The starting design was a 93-residue helical minibinder, modelled against a MarR family transcriptional regulator from Enterobacterales.

Target sequence: MVNNTELNILKLLASRNDVNWNWYNLDRAMSKRKMDGVGNVARLIRGLSEAGLVDIIPRTPAGMDHYQISEQGSRLLEELDHQDLIQTDLS

Starting binder: SKENRRRVAKQVEELGSLTQQLKNLLDEEGGGPSPEVIELLRQIRDVLIELFSSLDEAEQEQVAKMALSGVSEIVGFTPEEILAEVREALAAN

The predicted pose of the binder on its target:
Amino acid sequence: MVNNTELNILKLLASRNDVNWNWYNLDRAMSKRKMDGVGNVARLIRGLSEAGLVDIIPRTPAGMDHYQISEQGSRLLEELDHQDLIQTDLS
Amino acid sequence: SKENRRRVAKQVEELGSLTQQLKNLLDEEGGGPSPEVIELLRQIRDVLIELFSSLDEAEQEQVAKMALSGVSEIVGFTPEEILAEVREALAAN
């Protein structure tokens, strides 16, 4: 089960799939958006990866690991967006 | 001015030194957010703000092209993106 901070990270990753995300640039993007979890990106991404929602691409040969939303993570976001549209229509 | 050019040159040299230290530390520690890496990034940010605060917009663009490629490769932002962030920080005071 993902918490709201993890969910918002998934949304951010999905919003810019043209960005080569790493712990630093993701942390900076989160800070600019005033998201919870600033300073904890590596831990939060590890949790998301363990849940199968983020792919971690190891550094080769040097630098920082990179992140992208997995297919499973994308499907989760699509499922939640569908649920939100149904709820919005009822309100 | 000659004094301004000397100060800029010193700051570009300091940026290069910090960037090399950051690269070495990331390679040694596996690329993670250790306290030492985070502190170096903070120092680099402070140097960038100081460097660009003394330059007009045209000078900022020239210096960014000349001096930011090393930082750019490490942090995953383009020189233009780095400059944009610095400009935001300068505007916020």

The binder sat mainly on the target helix that carries W23 and Y24. Its loop residue G31 made a backbone hydrogen bond to target W23, while binder P33, in the same loop, and V37 and L41, in helix 2, gathered around that tryptophan. P33 also reached target A42, and L41 reached target Y24. In binder helix 3, V75 lay against target Y24 and made a backbone hydrogen bond to target N22. F77, in the following loop, covered target Y24, N25 and R28, and E88 in helix 4 formed a salt bridge with target K32.

Every structure and every effect on binding here was computed, so treat them as a prediction model's educated guesses, with no measurement behind them. Each design below was a single edit to the best binder up to that point, which I'll call the incumbent.

Predicted binding improved after L48E. This position in binder helix 2 had no consistent contact with the target as either leucine or glutamate. The changes appeared elsewhere: binder E85 gained a salt bridge with target R28, and binder R45 came close to that same arginine, a like-charge pairing. The new bridge may explain the gain, though any effect of the glutamate on it was presumably indirect. L48E was kept, and this design became the incumbent.

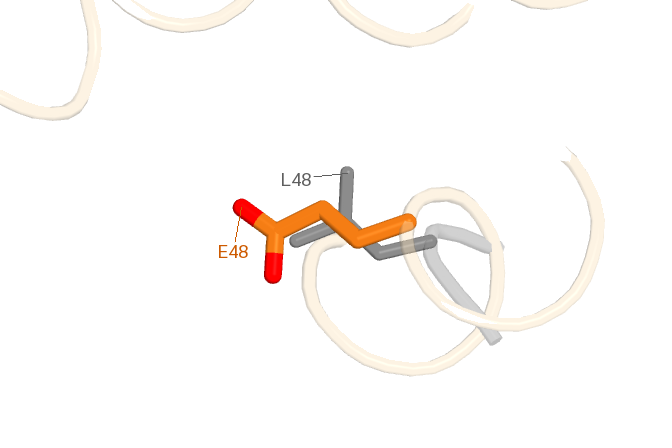
Close-up of L48E, with the old side chain gray and the new one orange; target residues are blue in these views, but none is near enough to appear here. These views use one predicted model apiece and draw its polar contacts as dashes; the text follows the consensus of the predictions, so the two can differ.

E14A against the incumbent came out as roughly a tie in predicted binding. Neither the glutamate nor the alanine at this helix 1 position engaged the target in any lasting way, so removing the charge apparently cost the interface little and added little. The edit was not kept.

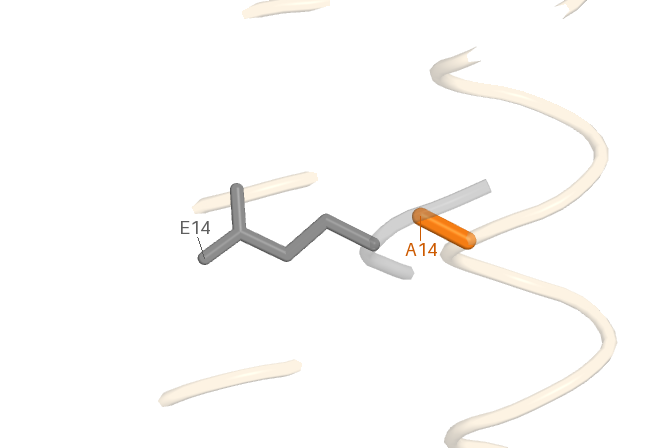
Close-up of E14A, with no target residue near enough to be drawn.

Computed affinity following V75S turned out lower. In the incumbent, this helix 3 valine rested on target Y24 and made backbone hydrogen bonds to target N22 and N25. With serine, the binder could not be placed with confidence. Serine offers the same backbone groups, so the likelier loss was the branched nonpolar side chain, which suited the tyrosine ring and may have held that backbone in position.

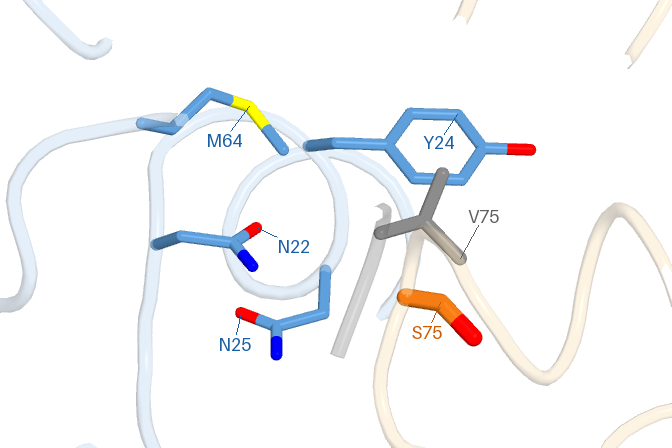
V75S, shown with target N22, Y24, N25 and M64.

For the G30Y design, binding was expected to deteriorate. The loop glycine had only grazed target G63, and the much larger tyrosine did no more than brush target G63, M64 and D65. Glycine can adopt backbone angles that other residues find costly, so the edit may have strained the loop without burying enough of the ring to compensate.

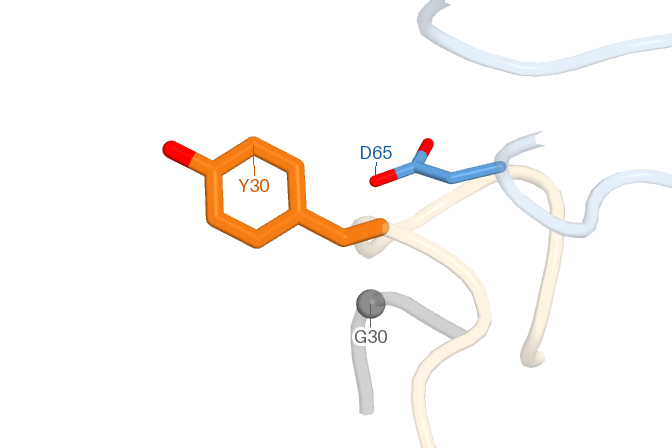
G30Y, shown with target D65.

The model said E85K weakened the interface. The helix 4 glutamate had formed a salt bridge with target R28, whereas lysine made only marginal contact with it. Reversing the charge beside an arginine plausibly turned attraction into repulsion. The close approach of binder R45 to target R28 disappeared too, but any relief from that was evidently insufficient.

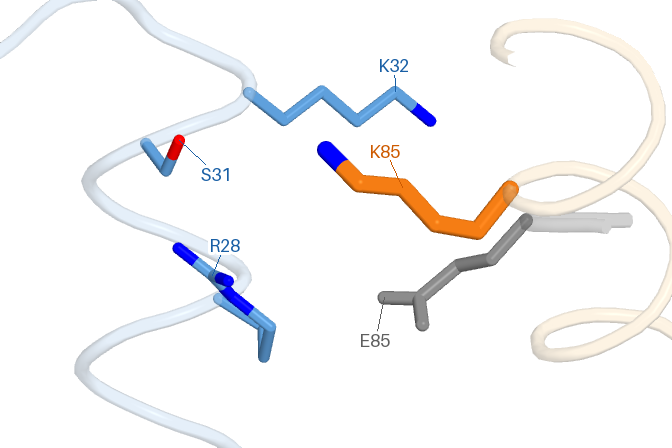
E85K, shown with target R28, S31 and K32.

L26Y on the binder sent predicted binding far below the incumbent's. The helix 1 leucine had nestled against target M64, a good nonpolar match for methionine. The tyrosine design gave no reliable binding arrangement, so there were no new contacts to read. My inference is that a large, rigid ring fitted this spot poorly.

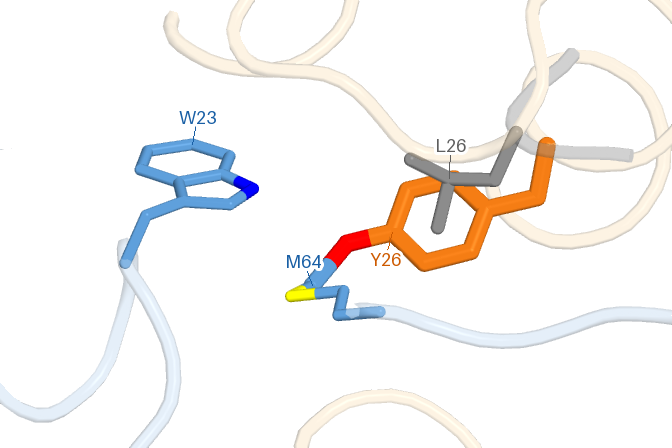
L26Y, shown with target W23 and M64.

After P33D, modelled binding was sharply reduced. The loop proline had lain against target W23, and with aspartate the model could not settle on a trustworthy complex. Proline both stiffens a loop and presents a nonpolar ring that sits well on an aromatic face. Aspartate does neither, and its charge is expensive to bury, so either change could have contributed.

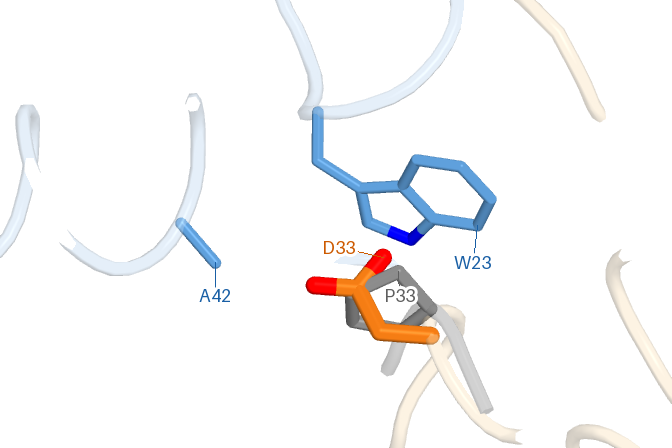
P33D laid onto the earlier design's pose, with target W23 and A42.

I74T versus the incumbent was about a draw in predicted binding. The helix 3 isoleucine had only skimmed target N22 and M64, and threonine kept just the light touch on M64. Elsewhere, binder F77 gained packing against target Y24, while binder V75 lost its backbone hydrogen bond to target N25. Those shifts may have offset each other, and the incumbent stayed.

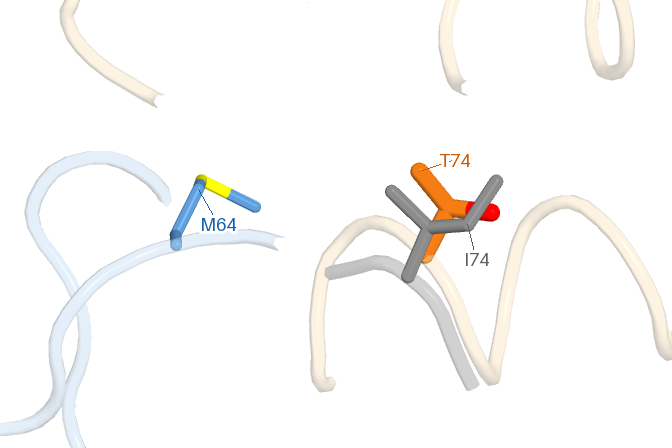
I74T, shown with target M64.

Predicted affinity following V71F turned out higher. Valine at this helix 3 position had made no persistent contact, but phenylalanine reached target Y24 and packed against it. The longer aromatic side chain probably covered nonpolar surface that valine was too short to reach. Binder D27 also gained a hydrogen bond to the backbone of target G63. The edit was carried forward, giving an incumbent with L48E and V71F.

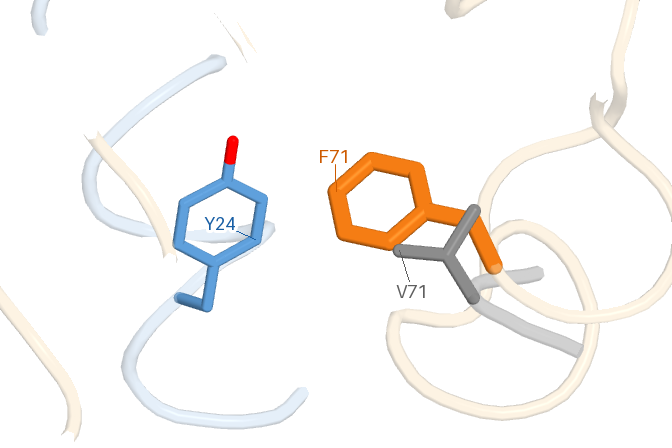
V71F, shown with target Y24.

For the G31E design, computed binding deteriorated badly. This loop glycine had made a backbone hydrogen bond to target W23, and the glutamate version had no dependable placement on the target. A backbone contact can still depend on residue identity: the loop may have needed glycine's conformational freedom, or its lack of a side chain, to approach so closely.

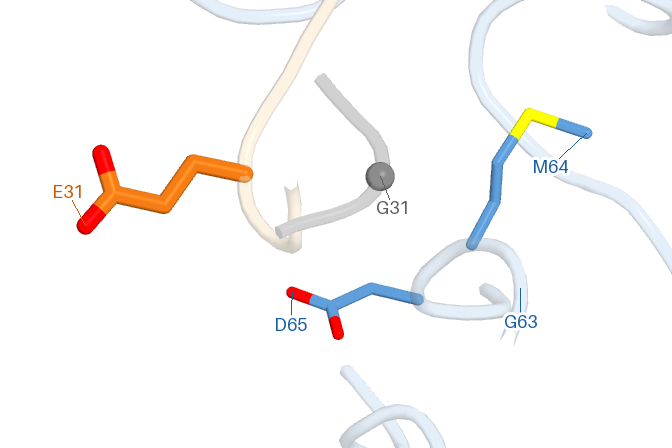
G31E laid onto the earlier design's pose, with target G63, M64 and D65.

P33D came up again, now alongside V71F, and the model said it greatly weakened the interface. As before, proline's contact with target W23 gave way to a complex that could not be modelled confidently. The extra packing at target Y24 apparently could not make up for losing the proline.

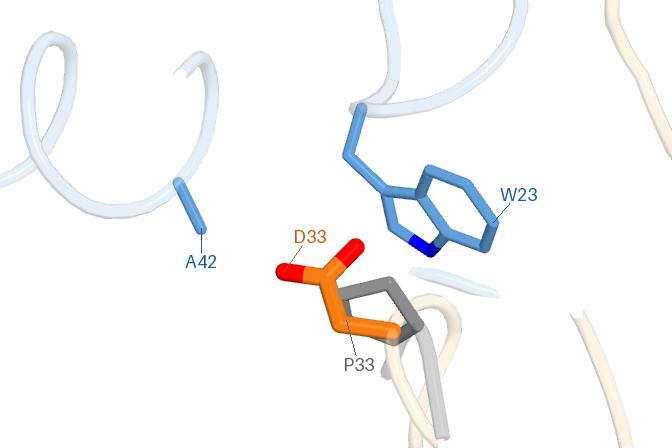
P33D superimposed on the earlier design's pose, with target W23 and A42.

With E88Y on the binder, predicted binding was down against the incumbent. The helix 4 glutamate's salt bridge with target K32 was replaced by a glancing contact between tyrosine and target K34, probably a poor trade beside these positive charges. In helix 1, binder D27 also lost its hydrogen bonds to target R59 and G63, so the cost may not have been purely local.

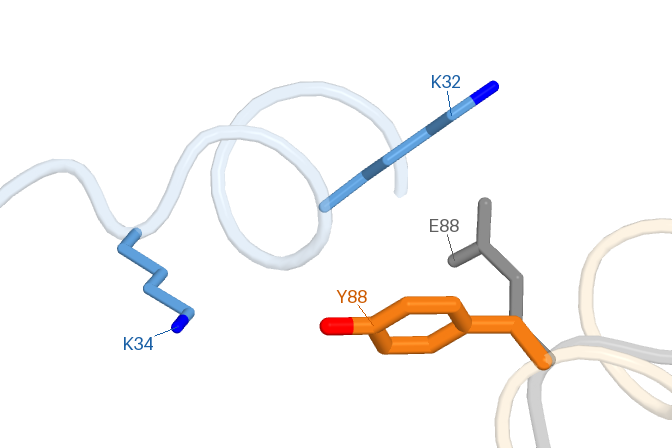
E88Y, shown with target K32 and K34.

Binding after R45F was reduced, according to the model. The helix 2 arginine had sat near target R28, so removing its positive charge might have looked helpful. Phenylalanine, however, found no regular partner on the target. The contacts don't explain this result, and it is a useful warning against assuming that every like-charge pair needs fixing.

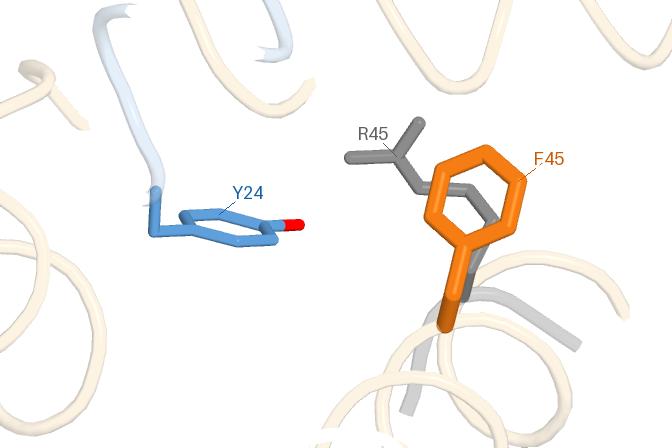
R45F, shown with target Y24.

E85N against the incumbent gave the predicted advantage to the incumbent. The helix 4 glutamate had both leaned on target R28 and formed a salt bridge with it, while the shorter, neutral asparagine held no stable contact. Since lysine had also fared worse here, the simplest reading is that the acidic side chain contributed something, and merely avoiding a positive charge was not enough.

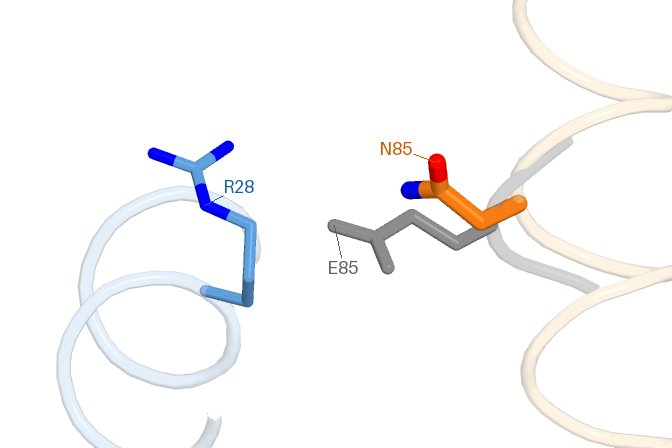
E85N, shown with target R28.

Modelled affinity following L26V turned out lower. Valine kept the helix 1 contact with target M64 and added one with target G63, and binder P33 picked up target A42. However, binder V37 came off target W23, and binder V75 lost its backbone hydrogen bond to target N25. The shorter, beta-branched side chain may have shifted how the binder sat, at the expense of contacts farther away.

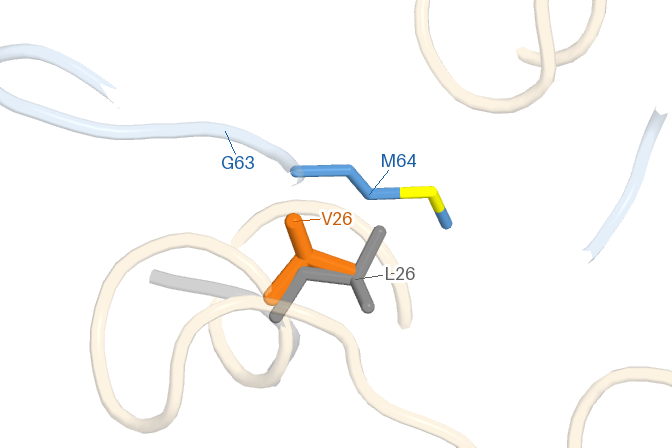
L26V, shown with target G63 and M64.

For the L41V design, binding was predicted to worsen. Like leucine, valine at this helix 2 position touched target W23 and Y24, and binder F77 gained contact with target Y24. But binder D27 lost its hydrogen bonds to target R59 and G63, and binder G31 lost its bond to target W23. Leucine's extra length probably helped set a spacing at which those polar contacts could form.

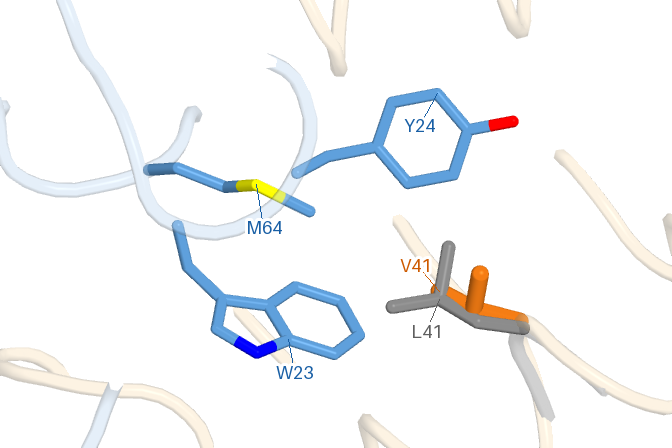
L41V with the old binder laid onto the new pose, showing target W23, Y24 and M64.

The model said L26F weakened the interface severely. Phenylalanine still met target M64, but its helix 1 neighbor D27 lost its packing against target A62 and its hydrogen bonds to target R59 and G63. The ring may have wedged the helix away from that target loop. With both aromatics far worse and valine also worse, this position seemed to favor leucine's particular size and shape.

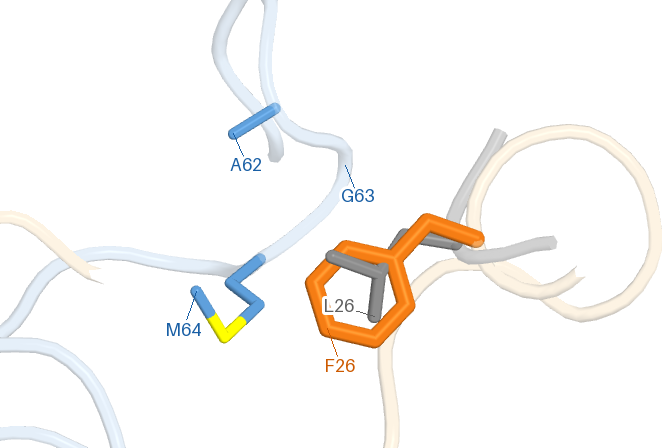
L26F, shown with target A62, G63 and M64.

F77M on the binder put predicted binding far above the incumbent's. In the incumbent, the loop phenylalanine had contacted target N25 and R28; methionine kept both and reached target Y24 as well. A flexible, unbranched side chain probably followed this surface better than a rigid ring. The gain came even though binder V75 lost its backbone hydrogen bond to target N25, and binder E81 and E88 lost their salt bridges with target R16 and K32, respectively. The edit was kept.

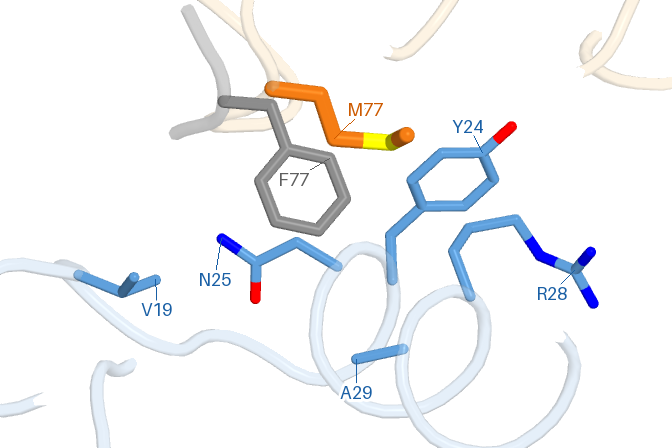
F77M, shown with target V19, Y24, N25, R28 and A29.

The best design overall therefore carried L48E, V71F and F77M. It was predicted to bind far better than the starting design, with a confidently modelled interface.

Final binder: SKENRRRVAKQVEELGSLTQQLKNLLDEEGGGPSPEVIELLRQIRDVEIELFSSLDEAEQEQVAKMALSGFSEIVGMTPEEILAEVREALAAN

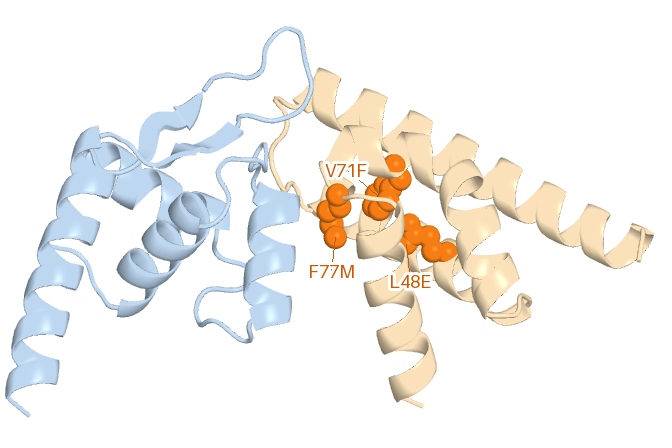
The whole final complex, with the target pale blue, the binder pale orange and the side chains that differ from the start as orange spheres.

What the predictions favored against this target was closely fitted nonpolar cover for its W23 and Y24. Binder P33, V37, I38 and L41 surrounded the tryptophan, and binder L41, F71, V75 and M77 surrounded the tyrosine. Shape appeared to matter as much as hydrophobicity. Among the residues tried, the binder did best with a far-reaching aromatic at 71, a flexible methionine at 77, proline at 33, valine at 75, and leucine both at 41 and at 26, where it met target M64.

Around that patch, the favored design made hydrogen bonds involving backbone atoms: binder D27 to target R59 and G63, binder G31 to target W23, binder V75 to target N22, and binder G76 to target N25. The predictions preferred glycine at binder positions 30 and 31 and glutamate at 85, facing target R28. Glutamate also beat leucine at binder position 48, apparently indirectly, and beat tyrosine at 88, although the best design did without that salt bridge.

The predictions argued against putting serine or aspartate where the binder's V75 and P33 met the target's aromatic rings, adding bulk to the loop glycines, shortening either interface leucine, placing an aromatic at 26, or removing the negative charge at 85. They also disfavored replacing binder R45 with phenylalanine, however awkward that arginine looked beside target R28.